# Fitting an antibody to a charged surface on a bacterial dehydratase

A surface that mixes acids, bases and nonpolar side chains is an awkward thing to bind. Covering a charged group strips away its water, a cost that a well-placed partner must repay, while the nonpolar patches next door need a close fit. That is the problem posed by this site on a bacterial 3-hydroxyacyl-[acyl-carrier-protein] dehydratase, an enzyme of fatty acid synthesis.

The target sequence: MITLDIKQIKEIIPQRDPMLFVDEIIVEEPGKRVVGIKYITIKESFFQGHFPGEPIMPGTLIIEAMAQASTFLFYEPEKKFQKLNFYLGIVKDARFLSPVVPECTLKITAEALRLTEESAYVKAKAAIEDKKVCEAELVFVRRKG

The starting antibody Fv: VH: QVQLQHSGGGLEQPGGSLRISCAASGFSVSSNNMSWVRQAPGKGLQWVSTISGYSGATHYADSVRGRFTVSRDTSKNMVYLQMNSLRVEDTALYYCVKQRGTHTFWGQGTLVTVSS VL: DIQMTQSPATLSVSPGETVTLSCRASQSVDKYLAWYRHKAGQAPMILVSGRSDRASGAPARFSGSGYGTEFTLTITSLQSEDFAVYYCLQLYDSLWTFGQGTKVEVK

Predicted starting complex, target first:
């Protein structure tokens, strides 16, 4: 089990604030299972418009958080330096089961159903205090260049 | 309300052992990083150790690695610091600290005195 | 390891003055820095977190700025409770590092 802090995450993936939605990564089984942690605070920029006076995380940004965490299924523990840069190609069977409001901790679990060097088919879910708030299947394709 | 209640401080001899405890309420220790920070008399704040919320991974300052063990009981919502092979320089006020992102919440601390 | 250096070490000032404290990191810590006021006999009080977010409960006279390697804390119109030691803390990696502190004392 490998734990990556925010410094290590930023060395590996290209996303940055205000579109960086993972604070910690746990690679439970390389190529098979990862967990991502996102701390949701009232200070997230998207709460300014979604919705004024009623902060609710947009469902599309929950999917983005799940996607960012899922790219760590490609993490190779033996590589000293690596970059993970992927397109999210397909979102399939997305279900939004409960609203996400601040202050909370979003726990994302991603499991590879199929993984190659260039692509992955992933089952992902997000939960708060062990209650599922979102689930989807995601397809990733490695970005060229 | 977030609260951190300390217990277990006291006096020990060099080479001895002591366990200090932090009872958390208003949040889960399994969903937050929990840290120990100490301040020796006349010195600044010094980070001691952290236990990560989800993974339970532990981290230690070099000065305590191999002697101190941070642990938790998630069913009791407790964090512990087991201090072995105590030295006089371990004398300090020890704070339990809840971390969530860049925010922290601090307990009032417990005094550990190591002297012969 | 990321080292945090605070300056000045000691600052002698009168009540009502405006002061600026500095914290420098040995490498970038992005926005992952926090400022604390520590009065004897009390737990440290968080003042500012992240780039410049004043913490809930922190007086409005405290403001922070900075990013990367250079950070400042500004205190306008010093009050009696502000004569204390101030610390910066980096939380960018798993090995927390405090600065050595700046003592603000009455002139």
């Amino acid at each position: 089990m490998i734990t990556l802090d925010i410094k290590q995450i930023k060395e590996i993936i290209p996303q940055r604030d205000p579109m960086l939605f993972v604070d910690e990564i746990i690679v439970e089984e390389p190529g098979k299972r990862v967990v991502g942690i996102k701390y949701i605070t009232i200070k997230e920029s998207f709460f300014q418009g979604h919705f004024p006076g009623e902060p609710i995380m947009p469902g599309t940004l929950i999917i983005e958080a799940m996607a960012q965490a899922s790219t760590f299924l490609f993490y190779e523990p033996e590589k000293k330096f690596q970059k993970l840069n992927f397109y999210l190609g397909i979102v399939k069977d997305a279900r939004f089961l409960s609203p996400v409001v601040p202050e909370c901790t979003l726990k994302i679990t991603a499991e590879a159903l199929r993984l190659t060097e260039e692509s992955a088919y992933v089952k992902a879910k997000a939960a708060i205090e062990d209650k599922k708030v979102c689930e989807a299947e995601l397809v990733f394709v490695r970005r060229k260049g | 309300q977030v609260q951190l209640q300390h217990s277990g401080g006291g006096l020990e001899q060099p080479g001895g052992s002591l366990r200090i405890s932090c009872a958390a309420s208003g949040f889960s220790v399994s969903s937050n990083n929990m840290s120990w920070v100490r301040q020796a008399p006349g010195k600044g704040l010094q980070w001691v150790s952290t236990i990560s919320g989800y993974s339970g991974a532990t981290h230690y300052a070099d000065s305590v690695r191999g002697r101190f063990t941070v642990s938790r009981d998630t069913s009791k919502n407790m964090v512990y610091l087991q201090m072995n092979s105590l030295r006089v320089e371990d004398t300090a006020l020890y704070y339990c600290v809840k971390q969530r992102g860049t925010h922290t919440f601090w307990g009032q601390g417990t005094l550990v005195t190591v002297s012969s | 390891d990321i080292q945090m250096t605070q300056s000045p070490a000691t600052l002698s000032v009168s009540p009502g003055e405006t002061v600026t404290l500095s914290c420098r990191a040995s490498q970038s810590v992005d926005k992952y820095l926090a400022w604390y006021r520590h009065k004897a006999g009390q737990a440290p009080m968080i003042l500012v977190s992240g780039r410049s977010d004043r913490a809930s409960g922190a007086p409005a006279r405290f403001s922070g700025s900075g990013y990367g390697t250079e950070f400042t804390l500004t205190i306008t119109s010093l009050q009696s409770e502000d004569f204390a030691v101030y610390y910066c803390l980096q939380l960018y990696d798993s090995l927390w590092t405090f600065g050595q502190g700046t003592k603000v004392e009455v002139k």

Antibody residues are marked VH or VL and numbered sequentially along each chain; unmarked residues belong to the target. All structures and binding effects here are model predictions, and experiments might tell a different story.

## The VL contacts at Lys43 and Ile6

The first mutant changes VL aspartate 53 to threonine. This CDR-L2 aspartate rests against Lys43, in a target loop. When the replacement is modeled, the complex is strongly destabilized. Threonine still touches the lysine, so the loss may be electrostatic: an acid can attract a nearby base even without a salt bridge.

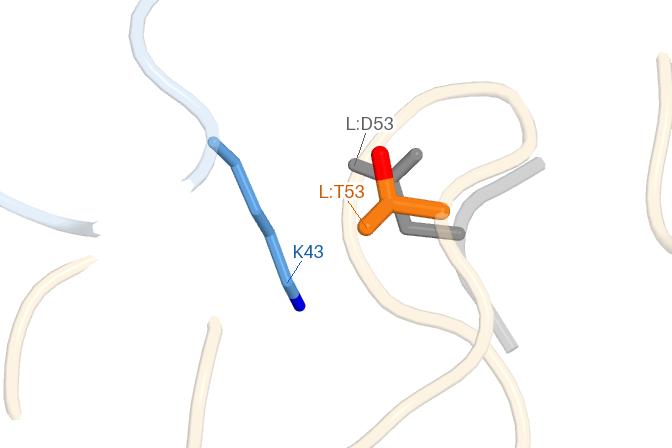
VL aspartate 53 to threonine beside Lys43, with the old side chain in gray, the new one in orange and the target in blue. These views use one predicted model apiece and draw its polar contacts as dashes; the description keeps to bonds found in a majority of the models.

Next comes VL tyrosine 32 to asparagine, in CDR-L1, where the ring lies against Ile6 of a target helix. Judged against the running best, still the starting design, predicted binding is greatly diminished. The model cannot place this mutant with confidence. A small polar amide is probably a poor cover for isoleucine.

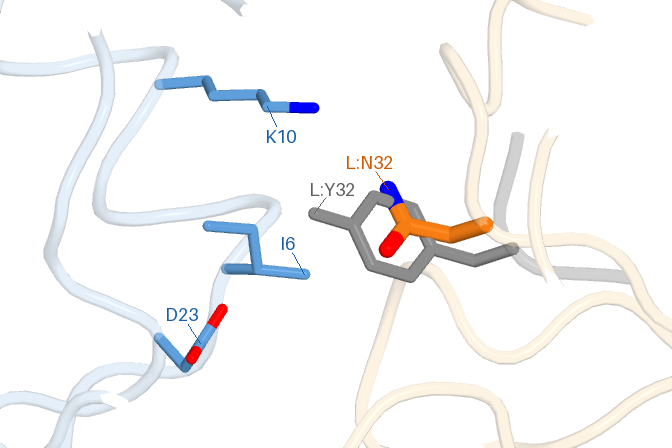
VL tyrosine 32 to asparagine, with Ile6, Lys10 and Asp23.

## Around the target's N-terminus

VH alanine 57, in CDR-H2, only grazes Thr3. Changing this alanine to histidine is expected to weaken binding sharply. The ring makes fuller contact with Thr3, which does not explain the loss.

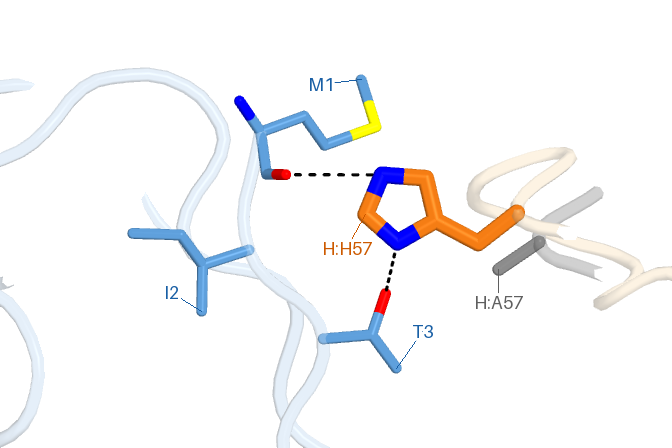
VH alanine 57 to histidine, with Met1, Ile2 and Thr3.

In CDR-L3, VL aspartate 93 to asparagine removes a charge that leans on Lys7. The modeled complex is about as stable as before, and the running best stands. Asparagine keeps the contact, although VL Gln27 loses its hydrogen bond to Lys7. Shape seems to matter more than charge here.

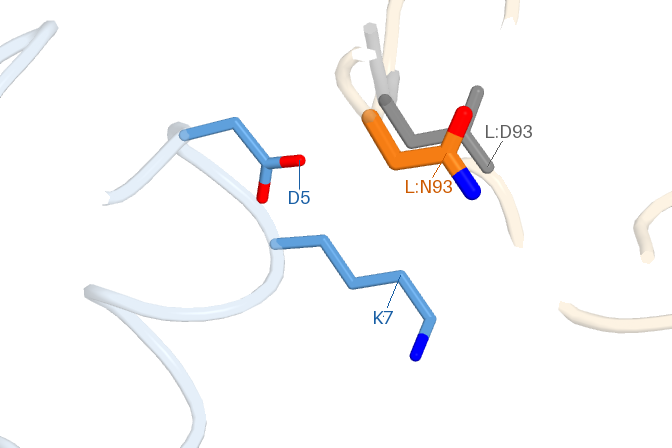
VL aspartate 93 to asparagine, with Asp5 and Lys7.

VH serine 55 to glutamate lengthens a CDR-H2 residue that sits against Ile26. Compared with the running best, it gives far poorer predicted binding. Glutamate touches both Met1 and Ile26, perhaps forcing a long, charged group into surroundings that suit something small and neutral.

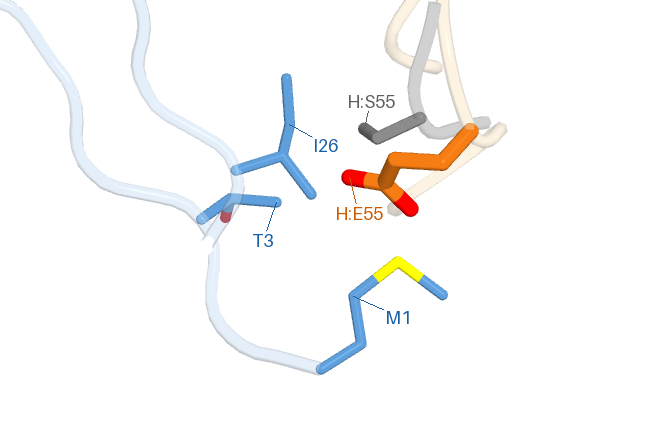
VH serine 55 to glutamate, with Met1, Thr3 and Ile26.

## The CDR-H1 edge

VH serine 31 just brushes Tyr39 and Thr105. Changing this serine to arginine is expected to improve binding, and the mutant becomes the running best. Arginine reaches Glu129 and forms a salt bridge with Asp130, suggesting that a long cation suits this acidic patch. VH Tyr54 also shifts, gaining Thr105 while losing Ile26, Val35 and a hydrogen bond to Glu28.

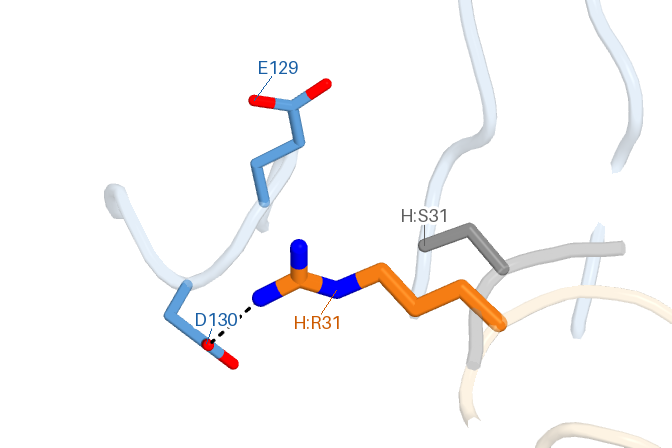
VH serine 31 to arginine, with Glu129 and Asp130.

## The helix carrying Lys7 and Lys10

VL aspartate 30, in CDR-L1, forms a salt bridge with Lys10 but also sits near the like-charged Asp17. When the change from aspartate to serine is modeled, the complex is severely destabilized. No reliable pose emerges. The salt bridge is probably worth more than any relief from repulsion.

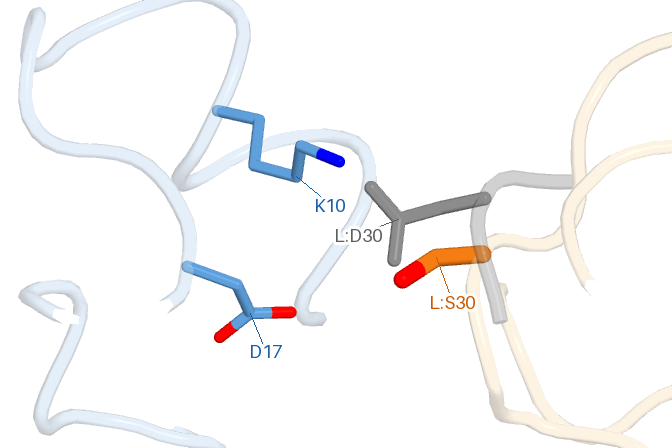
VL aspartate 30 to serine, with Lys10 and Asp17.

VL tyrosine 92, in CDR-L3, lies across Ile6, Lys7 and Lys10 and shares a backbone-to-backbone hydrogen bond with Lys7. Relative to the running best, changing this tyrosine to arginine greatly reduces predicted binding. The docking becomes uncertain, plausibly because a cation now faces two lysines where a ring used to fit.

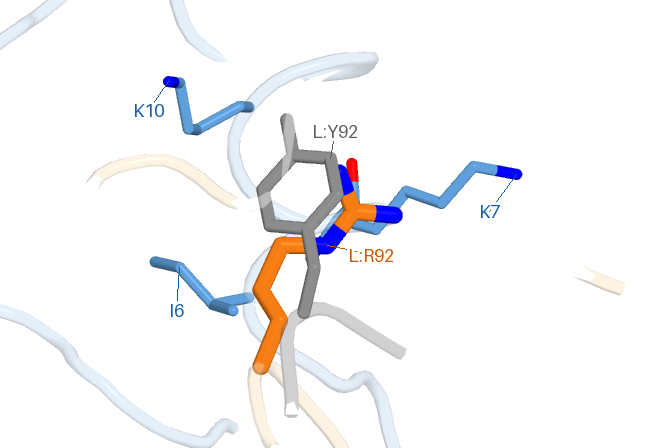
VL tyrosine 92 to arginine, laid onto the earlier design's pose, with Ile6, Lys7 and Lys10.

VL tyrosine 92 to serine keeps a hydroxyl at this helix contact but drops the ring. It is expected to weaken binding drastically, and again the model finds no convincing arrangement. Serine is neutral, so repulsion cannot be the whole story at this position.

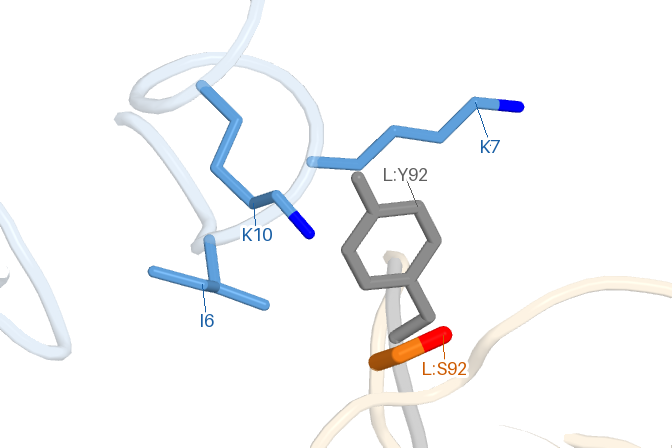
VL tyrosine 92 to serine, with Ile6, Lys7 and Lys10.

VL tyrosine 92 to aspartate offers the same two lysines an opposite charge. In the model, the complex is heavily destabilized, with no trustworthy pose. Positive, neutral and negative replacements all lose, which suggests that the ring's broad face against Ile6 and the lysines' hydrocarbon stems is what counts.

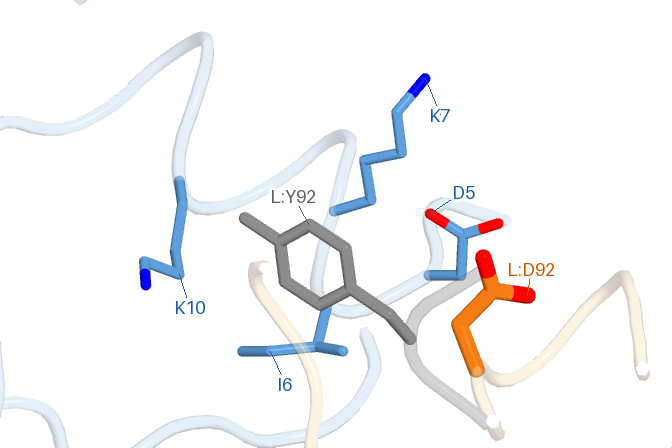
VL tyrosine 92 to aspartate, laid onto the earlier design's pose, with Asp5, Ile6, Lys7 and Lys10.

## The VH loops against the target's strands

VH arginine 100, in CDR-H3, touches Tyr39 and Cys104, pairs with Glu103, and hydrogen-bonds to Thr105 and the backbones of Ile40 and Cys104. Judged against the running best, changing this arginine to leucine leaves predicted binding far weaker. Only the Tyr39 contact survives. Leucine has no charge or side-chain donors, and the loss of that polar network is the likely cause.

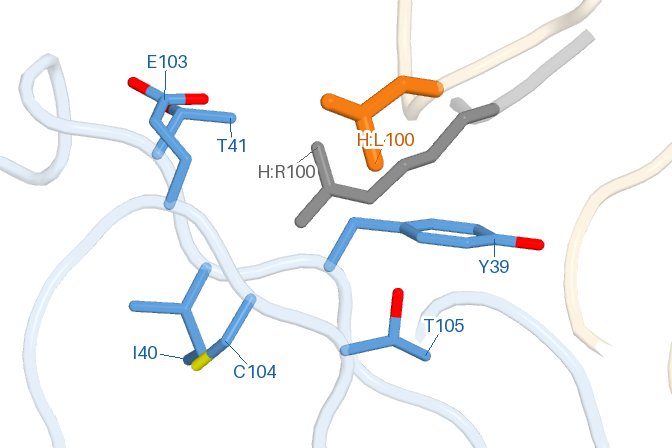
VH arginine 100 to leucine, with Tyr39, Ile40, Thr41, Glu103, Cys104 and Thr105.

VH tyrosine 54 to phenylalanine removes the hydroxyl from a CDR-H2 ring resting on Ile37, Thr105 and Lys107. This is expected to improve binding, and it joins VH Arg31 in the running best. All three contacts remain. The hydroxyl had already lost its bond to Glu28, so removing it may spare the cost of dehydrating an unpartnered polar group.

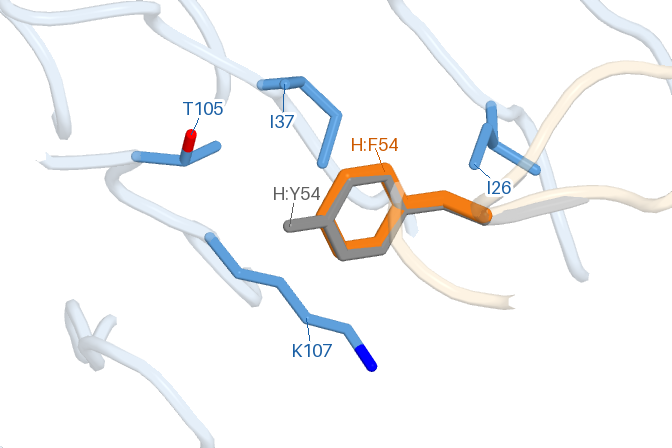
VH tyrosine 54 to phenylalanine, with Ile26, Ile37, Thr105 and Lys107.

VH threonine 104, in CDR-H3, makes no lasting contact with the target. When the change from threonine to phenylalanine is modeled, the complex is greatly destabilized and its pose becomes doubtful. Target contacts offer no explanation; the bulky ring might disturb the antibody's own loop.

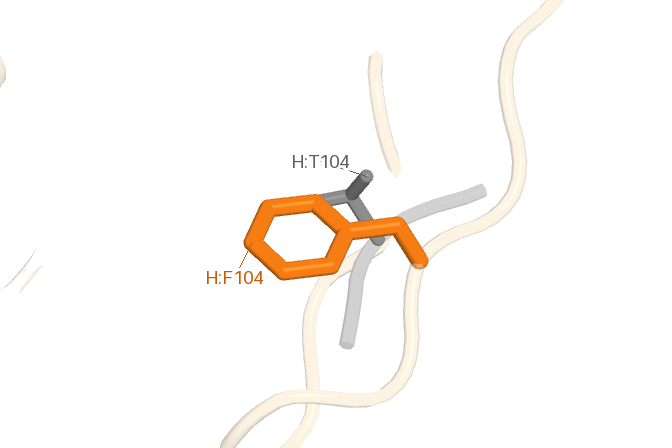
VH threonine 104 to phenylalanine, with no target residue near enough to draw.

VH serine 52, in CDR-H2, also lacks a consistent partner on the target. Measured against the running best in the model, changing this serine to arginine improves predicted binding, and the replacement is carried forward. Arginine lies against Thr3 and forms a salt bridge with Glu24, while VH Ser55 gains a hydrogen bond to Thr3. Its length apparently lets it reach an acid that serine could not.

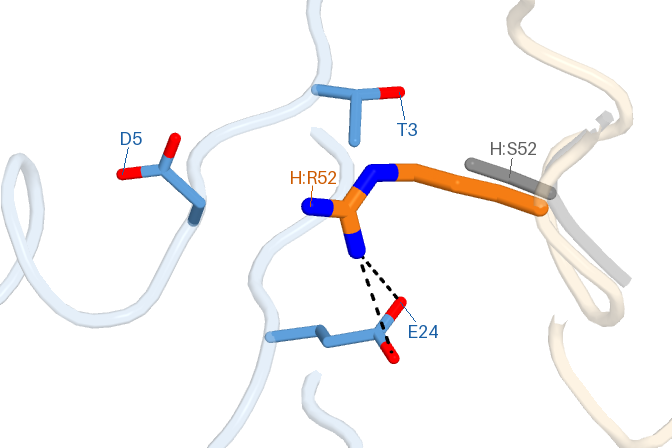
VH serine 52 to arginine, with Thr3, Asp5 and Glu24.

VH phenylalanine 54 to isoleucine puts a branched side chain in place of the ring on Ile37, Thr105 and Lys107. It is expected to weaken binding. Isoleucine keeps Ile37 and picks up Ile26 but loses Thr105 and Lys107. A flat ring seems to span these strands better than a compact nonpolar group.

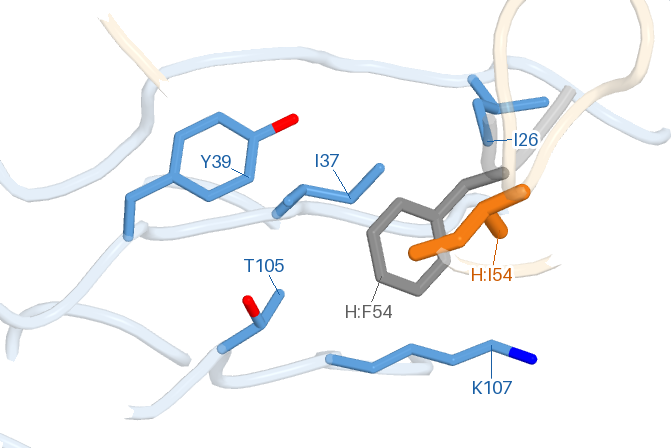
VH phenylalanine 54 to isoleucine, with Ile26, Ile37, Tyr39, Thr105 and Lys107.

VH serine 55 to lysine alters a residue that now hydrogen-bonds to Thr3 as well as touching Ile26. The modeled complex is strongly destabilized. Lysine contacts Met1 and Ile26 and even forms a salt bridge with Glu28, but the bond to Thr3 is gone. Since glutamate also fares poorly here, a long side chain of either charge is probably a bad fit.

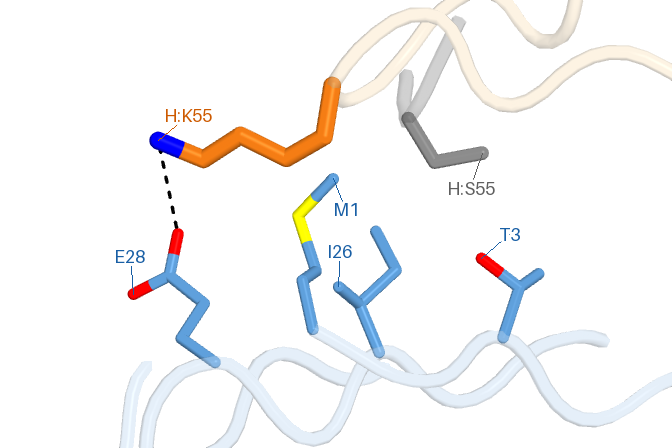
VH serine 55 to lysine, with Met1, Thr3, Ile26 and Glu28.

## The interface as a whole

The best design carries three VH replacements: serine 31 to arginine, serine 52 to arginine and tyrosine 54 to phenylalanine. Its predicted binding is far better than that of the starting design, and its interface is modeled with confidence. VH Arg31 still touches Glu129, though its salt bridge to Asp130 does not persist.

The final sequence: VH: QVQLQHSGGGLEQPGGSLRISCAASGFSVSRNNMSWVRQAPGKGLQWVSTIRGFSGATHYADSVRGRFTVSRDTSKNMVYLQMNSLRVEDTALYYCVKQRGTHTFWGQGTLVTVSS VL: DIQMTQSPATLSVSPGETVTLSCRASQSVDKYLAWYRHKAGQAPMILVSGRSDRASGAPARFSGSGYGTEFTLTITSLQSEDFAVYYCLQLYDSLWTFGQGTKVEVK

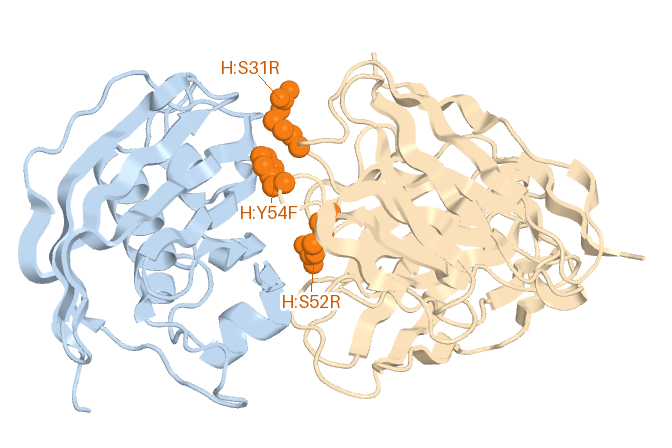
The final complex, with the target in pale blue, the antibody in pale orange and the side chains that differ from the start as orange spheres.

The predictions favor aromatic rings at the main packing sites: tyrosines at VL 32 and 92 against the Ile6 helix, and phenylalanine at VH 54 across Ile37, Thr105 and Lys107. They favor arginines that reach the target's acids, with VH 31 by Glu129, VH 52 at Glu24, and VH 100 at Glu103 and the nearby backbone. Aspartates are preferred at VL 30 and 53, facing Lys10 and Lys43, whereas VL 93 tolerates a neutral amide.

They argue against giving up those rings or the charges at VL 30, VL 53 and VH 100, and against adding bulk at VH 55, 57 or 104. On this surface, an extra contact or salt bridge appears to help only where the side chain making it also fits.